Sequence variants of a 71-residue minibinder against poly(A) polymerase

The target is poly(A) polymerase from Enterobacteriaceae, possibly a single domain of it, an enzyme that adds adenosine tails to RNA.

Target sequence: MERIIAQVLKNTDNRIRNEMRVNPAFLFAAMFWYPLLEMAQKIAQESGLAYYDAFALAMNDVLDEACRSLAIPKRLTTLTRDIWQLQLRMSRRQGKRAWKLMEHPKFRAAFDLLELRAQVENNTELQRLAQWWAEFQASAPPEQKGMLNELDDDPAPRRRRSRPRKRAPRREAPYDDRVYRAWQ
Starting minibinder sequence: MRKIELHFENVSEEVRKEIIKAVKKARDKSPINIFLHIVVAMSKMGEDDISVRPVEEKGKLHFFIRVLSSQ

Folding the sequences together gives this model.
Amino acid sequence: MERIIAQVLKNTDNRIRNEMRVNPAFLFAAMFWYPLLEMAQKIAQESGLAYYDAFALAMNDVLDEACRSLAIPKRLTTLTRDIWQLQLRMSRRQGKRAWKLMEHPKFRAAFDLLELRAQVENNTELQRLAQWWAEFQASAPPEQKGMLNELDDDPAPRRRRSRPRKRAPRREAPYDDRVYRAWQ
Amino acid sequence: MRKIELHFENVSEEVRKEIIKAVKKARDKSPINIFLHIVVAMSKMGEDDISVRPVEEKGKLHFFIRVLSSQ
Repeated sequence: MERIIAQVLKNTDNRIRNEMRVNPAFLFAAMFWYPLLEMAQKIAQESGLAYYDAFALAMNDVLDEACRSLAIPKRLTTLTRDIWQLQLRMSRRQGKRAWKLMEHPKFRAAFDLLELRAQVENNTELQRLAQWWAEFQASAPPEQKGMLNELDDDPAPRRRRSRPRKRAPRREAPYDDRVYRAWQ
Repeated sequence: MRKIELHFENVSEEVRKEIIKAVKKARDKSPINIFLHIVVAMSKMGEDDISVRPVEEKGKLHFFIRVLSSQ
């Protein structure tokens, strides 16, 4: 918890050292990321919800707690949620998804959070993902297409349909008659 | 115990008042909490392109607060 706060301040200094430029939505998304994950894991374990749904509930809990002390305006909490939700989707780069993600107004903040996470966790997979996105953003469309073509050959089609068999994606409840957040 | 000083550059009077109010009302006077209150106050007033630089010197905590204007 304190670790990511310290890293956020250090990264801000490293990037815009003399200006100390601050993006408020990114600041909150970064500061509360690991509390968010901890809460989402707890909710998923206690409730049996799919992780994706537990994540949505956890966002409400974390922001409600923060709002008790900081009076954060709704516009700012909405932007923070956007950054967190983009975070979950950044590993899904196949097809048109990568370009769609880059069109999102908060993509830059979501990418910055991914980089921060890679540094804090010292996680090779996150580091590779962040490097891939850095290169993708810097590349012209032909190079971008080449990068997409090189993604682990044959990304399975996500739409239902490769498999009527079972929903492998535990991220979704297998049969979700439970109440789920209309996330935001 | 800890003294907090706010220094404003290119910050309107209206925004300065909101920041001062937020810092005075903050119960936790830790540097990080005051920093967050400043950022929130500026965002509430519509200032989202900002610089907030905390500096601790001889038991005083200074915040250099600037709105980064686009030309």

The site on the target combines a strand (M20, R21, V22), the helical residues P24, L27, F28 and M31, and a second helical region around L70, R75 and L76, with the loop residues A71, I72 and P73 beside it. Its surface is largely hydrophobic, but R21 and R75 add positive charge. The starting binder meets it with helix 2 (F35, L36, H37, V39, V40, S43, K44), a loop carrying D48 and D49, and strand 2 (I50 to R53), which pairs with the target strand through its backbone. Structures and outcomes alike are computational predictions, judged at the binding interface, and none has been measured. Each variant below is compared with the incumbent, the best design up to that point.

1. The first variant carries R66N, on strand 3 of the binder. It scores level with the incumbent, which stays in place. R66 makes only slight contact with the target's E19, and N66 makes no lasting contact at all. Little is lost, probably because there was little to lose.

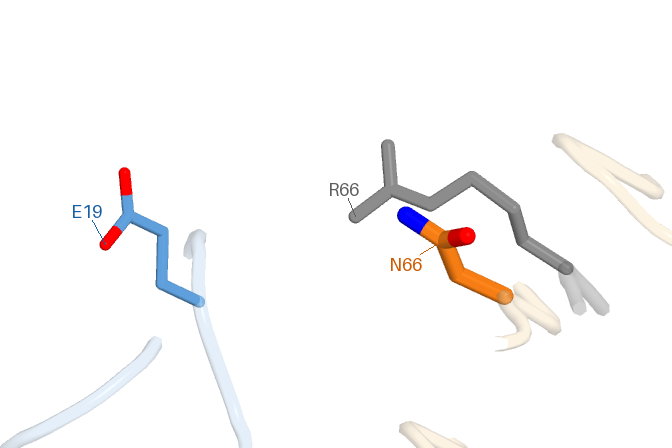
Close-up of R66N, with the old side chain in gray, the new one in orange and the target's E19 in blue. In every panel, a dashed line is a polar contact in that particular model; some don't hold up in repeat predictions, and the text doesn't count them.

2. The next replacement is D48L, in the loop after helix 2. It is predicted to destabilize the complex, and the incumbent is retained. D48 forms a salt bridge with the target's R75. The position of L48 is not predicted reliably, so its contacts cannot be read, but leucine has no charge to offer an arginine, which may account for the loss.

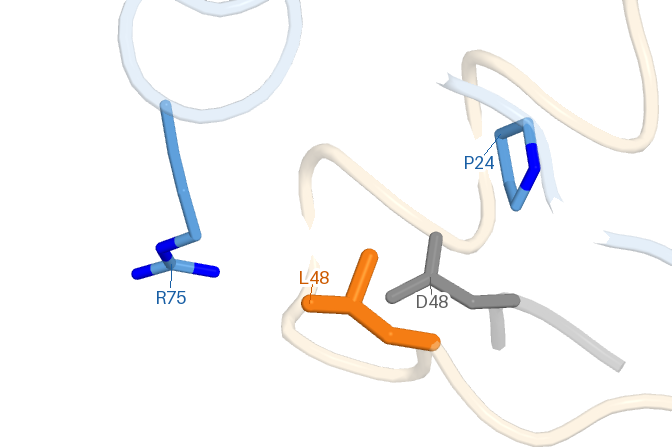
Close-up of D48L, with the target's P24 and R75.

3. This variant combines S43G on helix 2 with S51V on strand 2. It scores far above the incumbent and replaces it. S43 bonds to R75 through both backbone and side chain; G43 keeps only the backbone hydrogen bond. S51 touches E19 and M20 lightly, whereas V51 packs against R21. The backbone of D48 also gains a hydrogen bond to N23. The added hydrophobic contact at 51 may help, but the two replacements came together and their shares cannot be separated.

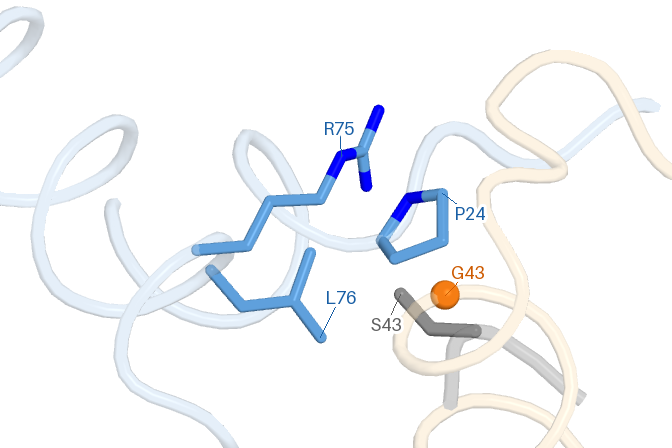
Close-up of S43G, with the target's P24, R75 and L76.

4. D49E lengthens an acidic side chain in the same loop. The variant scores below the incumbent and is not carried forward. D49 holds a salt bridge with R21; E49 only grazes R21, V22 and N23, although F35 newly packs against V22. The charge is unchanged, so the extra length is the likely problem.

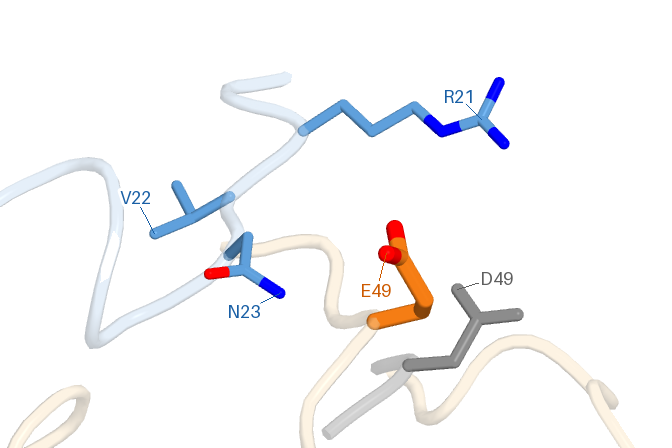
Close-up of D49E, with the target's R21, V22 and N23.

5. V40A trims a side chain on helix 2. It is expected to reduce affinity, and the incumbent stands. V40 packs against F28 and I72, while A40 reaches only F28. The smaller side chain presumably buries less hydrophobic surface.

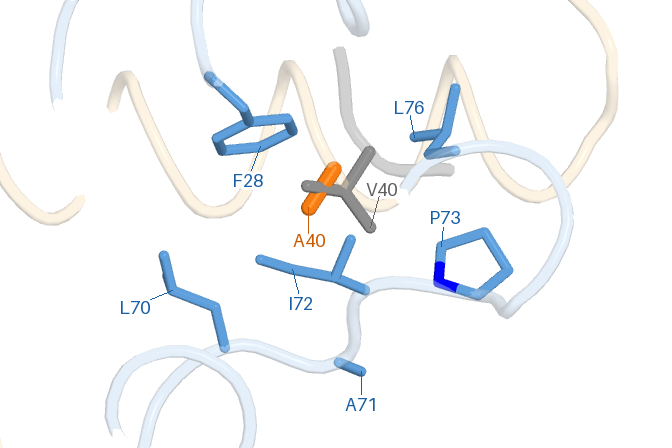
Close-up of V40A, with the target's F28, L70, A71, I72, P73 and L76.

6. V39Q puts a polar side chain on the neighboring helix position. The variant is predicted to be strongly harmful and is set aside. V39 packs against P24 and L27, whereas Q39 has no dependable predicted placement. A polar amide is probably a poor match for this hydrophobic patch.

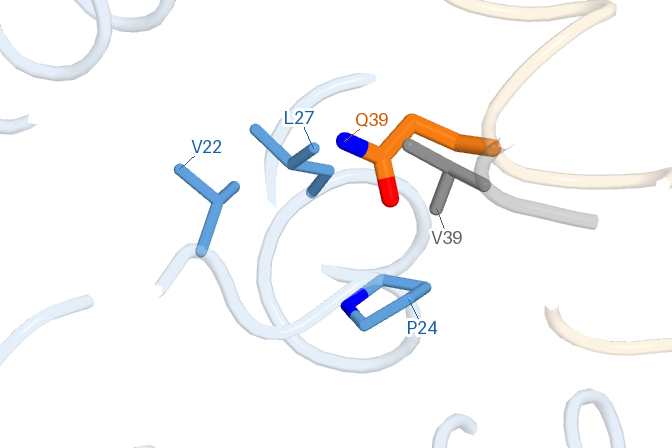
Close-up of V39Q, with the target's V22, P24 and L27.

7. D48E returns to the loop position that faces R75. It scores below the incumbent, which is kept. The backbone hydrogen bond to N23 survives, but the salt bridge with R75 does not. R53 gains a side-chain hydrogen bond to the backbone of N18, evidently without making up the difference. As the charge is the same, the longer side chain seems to suit R75 less well.

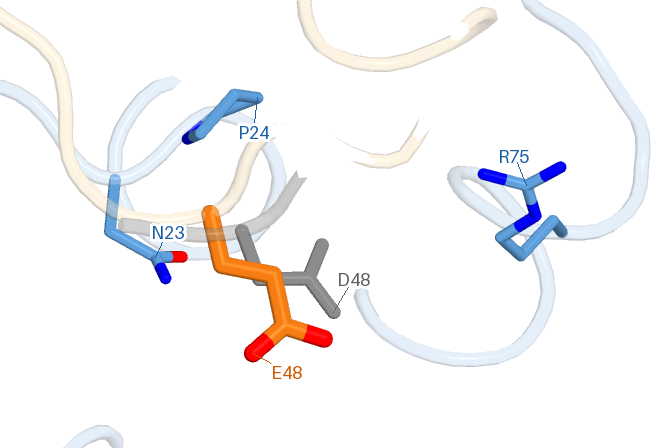
Close-up of D48E, with the target's N23, P24 and R75.

8. V52I enlarges a hydrophobic side chain on strand 2. The variant is predicted to stabilize the complex and becomes the incumbent. V52 has only light contact with I16 and M20, while I52 pairs with M20 through a backbone-to-backbone hydrogen bond. Nearby, F35 now packs against V22 and I50 against P24. The bulkier side chain may favor this closer fit.

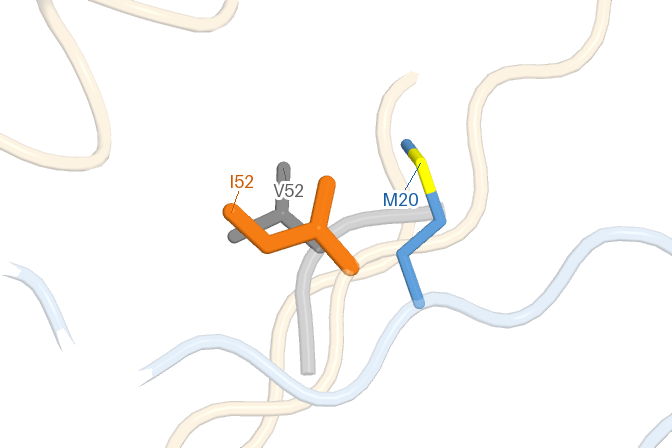
Close-up of V52I, the old binder laid onto the new pose, with the target's M20.

9. I50Y and R53N are made together on strand 2. The pair scores far below the incumbent and is rejected. Y50 keeps the backbone pairing with V22 but exchanges packing on P24 for packing on V22. N53 still packs against E19 and adds a side-chain hydrogen bond to the backbone of N18. Elsewhere V40 loses F28 and the backbone of D48 loses its bond to N23, while V51 gains M20 and I52 gains V22. The lost contacts may weigh more than the new ones, but neither replacement can be blamed alone.

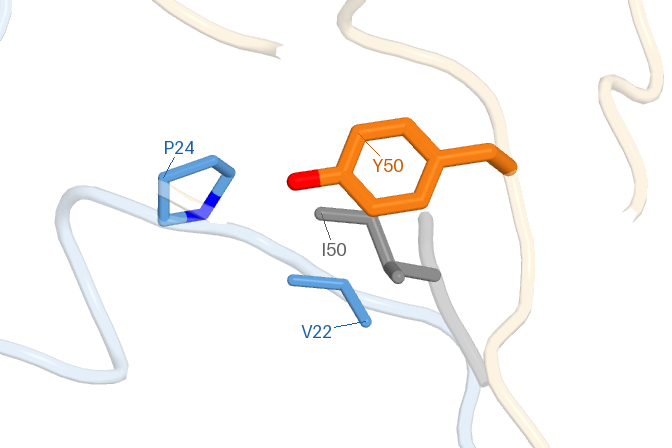
Close-up of I50Y, with the target's V22 and P24.

10. I50F places a different aromatic ring at position 50, with R53 unchanged. It is expected to enhance affinity, and the variant is the new incumbent. F50 keeps both the backbone pairing with V22 and the packing on P24, and adds side-chain packing on V22. A large, wholly nonpolar ring plausibly suits these two hydrophobic neighbors.

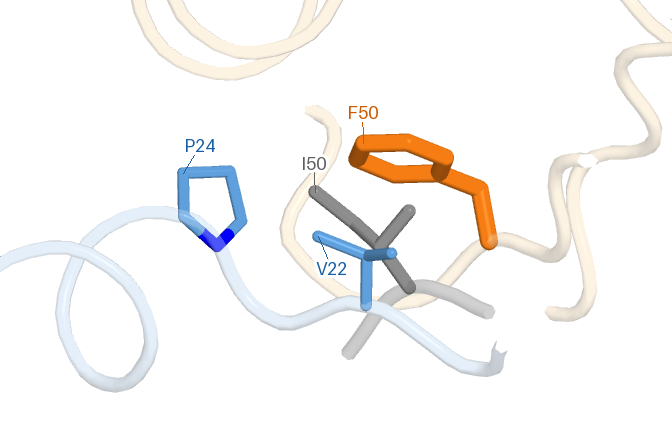
Close-up of I50F, with the target's V22 and P24.

11. G43N restores a side chain at position 43 on helix 2. The variant is predicted to destabilize the complex severely, so the incumbent remains. G43 offers R75 a backbone hydrogen bond; N43 loses it and packs against P24 and L76 instead. V39 also loses its contact with F28. The added bulk may disturb how the helix sits.

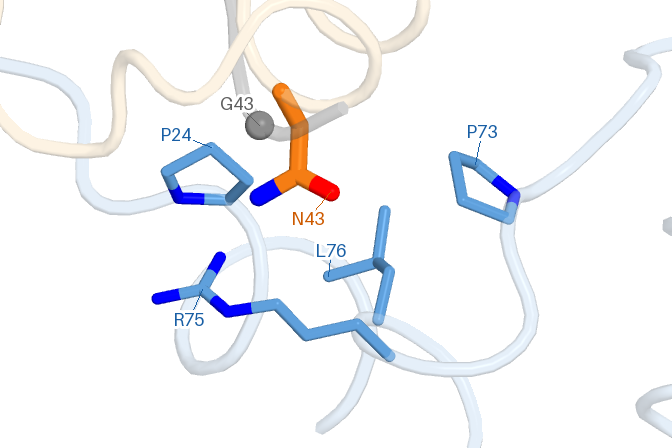
Close-up of G43N, with the target's P24, P73, R75 and L76.

12. V51I extends the strand 2 side chain at position 51. It is predicted to be harmless, with no real change in score, and the incumbent is kept. Both V51 and I51 pack against E19 and R21. One more carbon appears to add nothing here.

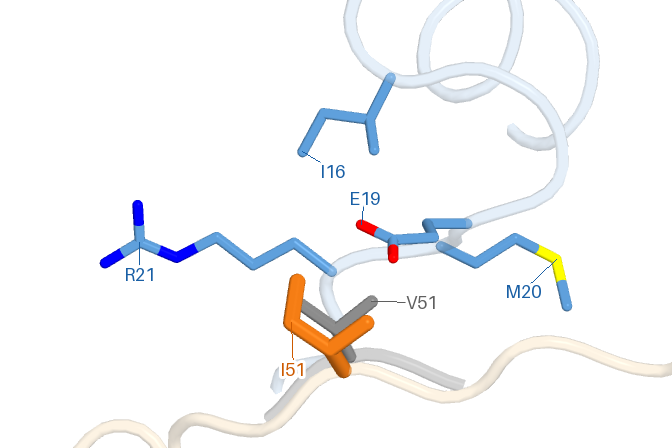
Close-up of V51I, with the target's I16, E19, M20 and R21.

13. G46L, in the loop, is joined with P54Y, at strand 2. Together they score far below the incumbent, and neither is adopted. Yet the contacts look richer: L46 gains a backbone hydrogen bond to R75, E47 a salt bridge with R75, and Y54 hydrogen bonds to D13 and R17 plus backbone pairing with I16. Against this, P54 no longer packs on M20, D48 loses its backbone bond to N23, and R53 loses N18. These contacts do not clearly explain so large a drop.

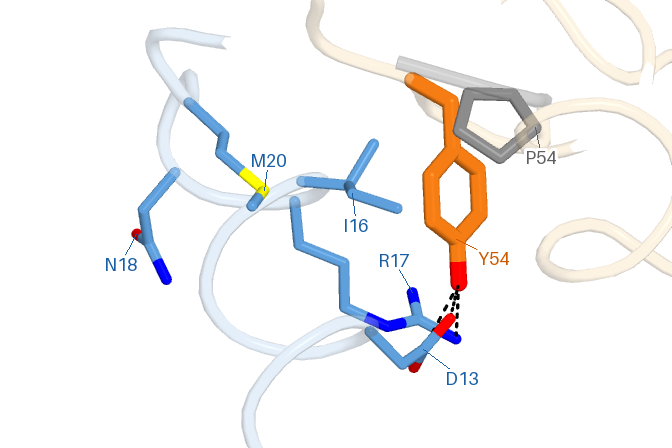
Close-up of P54Y, with the target's D13, I16, R17, N18 and M20.

14. D49N removes the charge from D49 while nearly keeping its size. The variant scores below the incumbent, which is retained. The salt bridge with R21 becomes an ordinary hydrogen bond, probably a weaker attraction to a charged partner.

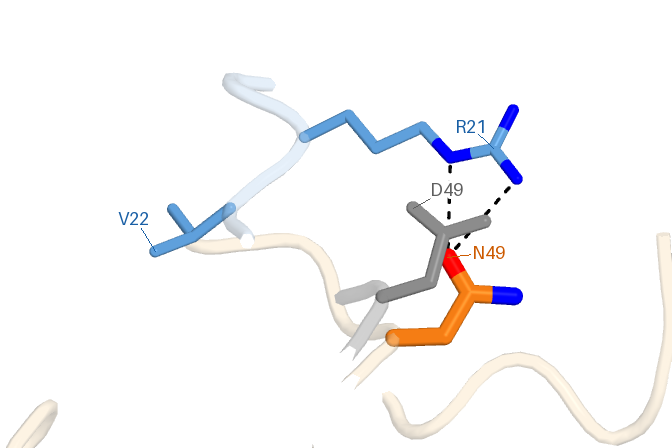
Close-up of D49N, with the target's R21 and V22.

15. D49G is paired with I52L. The combination is predicted to be harmful and goes no further. G49 can no longer form the salt bridge with R21, and L52 loses the backbone pairing with M20. F35 also gives up V22 and L27, and V51 gives up R21. The losses are broad, but the share of each replacement is unknown.

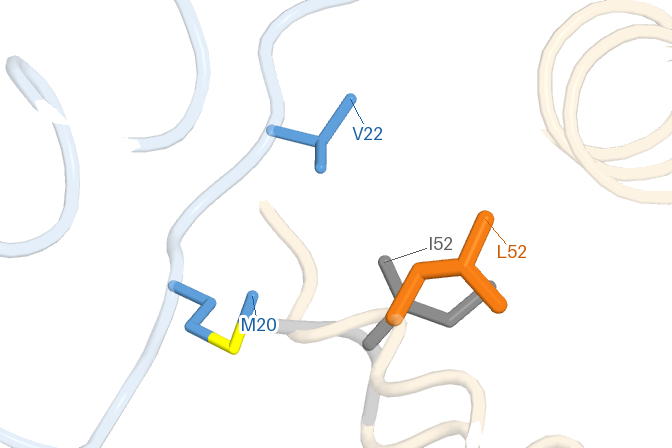
Close-up of I52L, with the target's M20 and V22.

16. I52K sets a charged side chain on strand 2. It is expected to reduce affinity greatly, and the incumbent stays. I52 pairs with the backbone of M20; K52 lacks that bond and only brushes D13 and I16. V51 loses R21 and R53 loses N18. A long, charged side chain appears ill suited to this position.

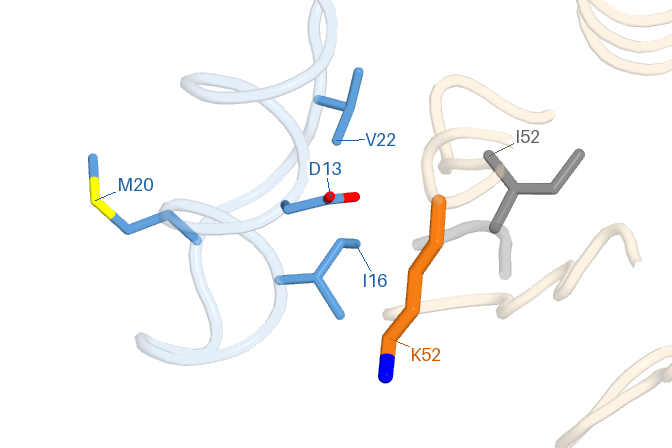
Close-up of I52K, with the target's D13, I16, M20 and V22.

17. D48V substitutes a small hydrophobic side chain opposite R75. The variant scores below the incumbent and is not kept. V48 retains the backbone hydrogen bond to N23 but not the salt bridge with R75. New packing of F35 on L9 and V40 on L70 does not compensate, which suggests that the lost charge matters.

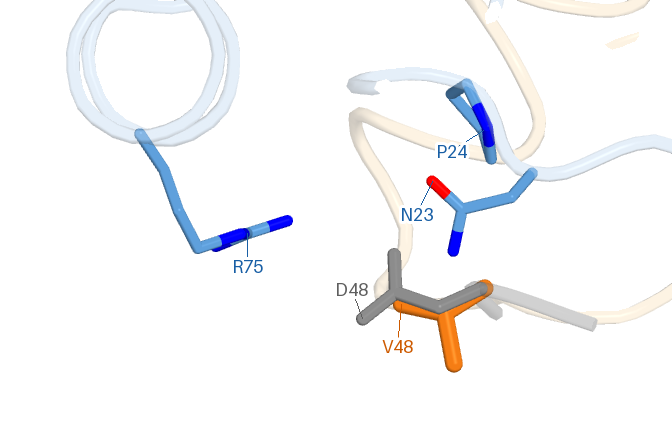
Close-up of D48V, with the target's N23, P24 and R75.

18. V39L lengthens the hydrophobic side chain at position 39. It is predicted to be strongly harmful, and the incumbent is unchanged. L39 still packs against P24, L27 and F28 but loses V22, as does F35. The larger side chain probably fits less well in this confined spot.

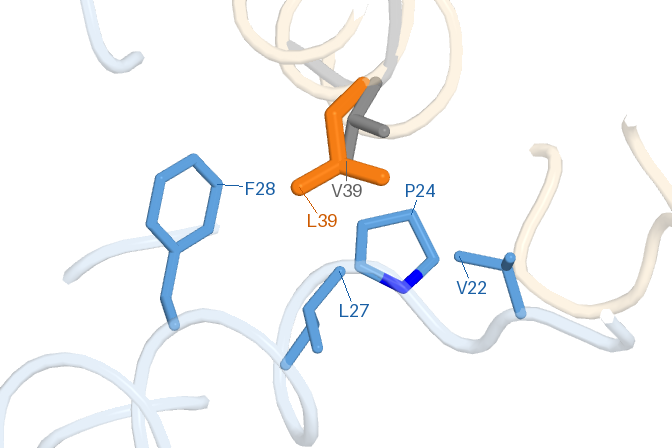
Close-up of V39L, with the target's V22, P24, L27 and F28.

The best design overall is therefore the one reached with I50F, which also carries S43G, S51V and V52I. It scores far above the starting binder.

Final minibinder sequence: MRKIELHFENVSEEVRKEIIKAVKKARDKSPINIFLHIVVAMGKMGEDDFVIRPVEEKGKLHFFIRVLSSQ

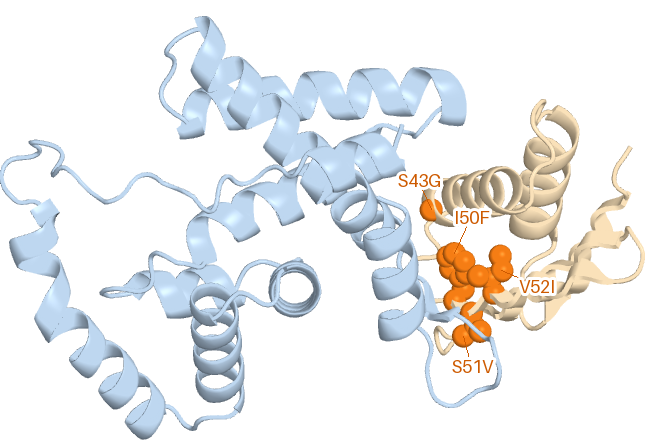
The whole final complex, with the target in pale blue, the binder in pale orange and the side chains that differ from the start shown as orange spheres.

What the predictions favor for this target is a snug hydrophobic helix beside a paired strand, with two aspartates facing its arginines. On the helix, position 39 wants valine: polar glutamine and larger leucine both score far lower. Position 40 also favors valine over alanine, which covers less of the surface near I72. Position 43 seems best left as glycine, whose backbone bonds to R75. Asparagine there is strongly unfavorable, although the gain from S43G itself was never separated from that of S51V.

In the loop, D48 and D49 answer R75 and R21. Glutamate at either position keeps the charge but loses the salt bridge, and the uncharged replacements tried alone score lower too. Both length and charge therefore appear to count.

On the strand, position 50 favors phenylalanine, which covers V22 and P24; tyrosine was tried only alongside R53N, so its own effect is open. Position 51 accepts valine or isoleucine equally. Position 52 favors isoleucine over valine, and lysine is to be avoided; leucine is doubtful, having been tried only with D49G. Changing G46 and P54 together is also best avoided, though which of them does the harm is unresolved. Position 66 tolerated asparagine in the starting design, but in the final one R66 forms a salt bridge with E19, so that freedom may no longer hold.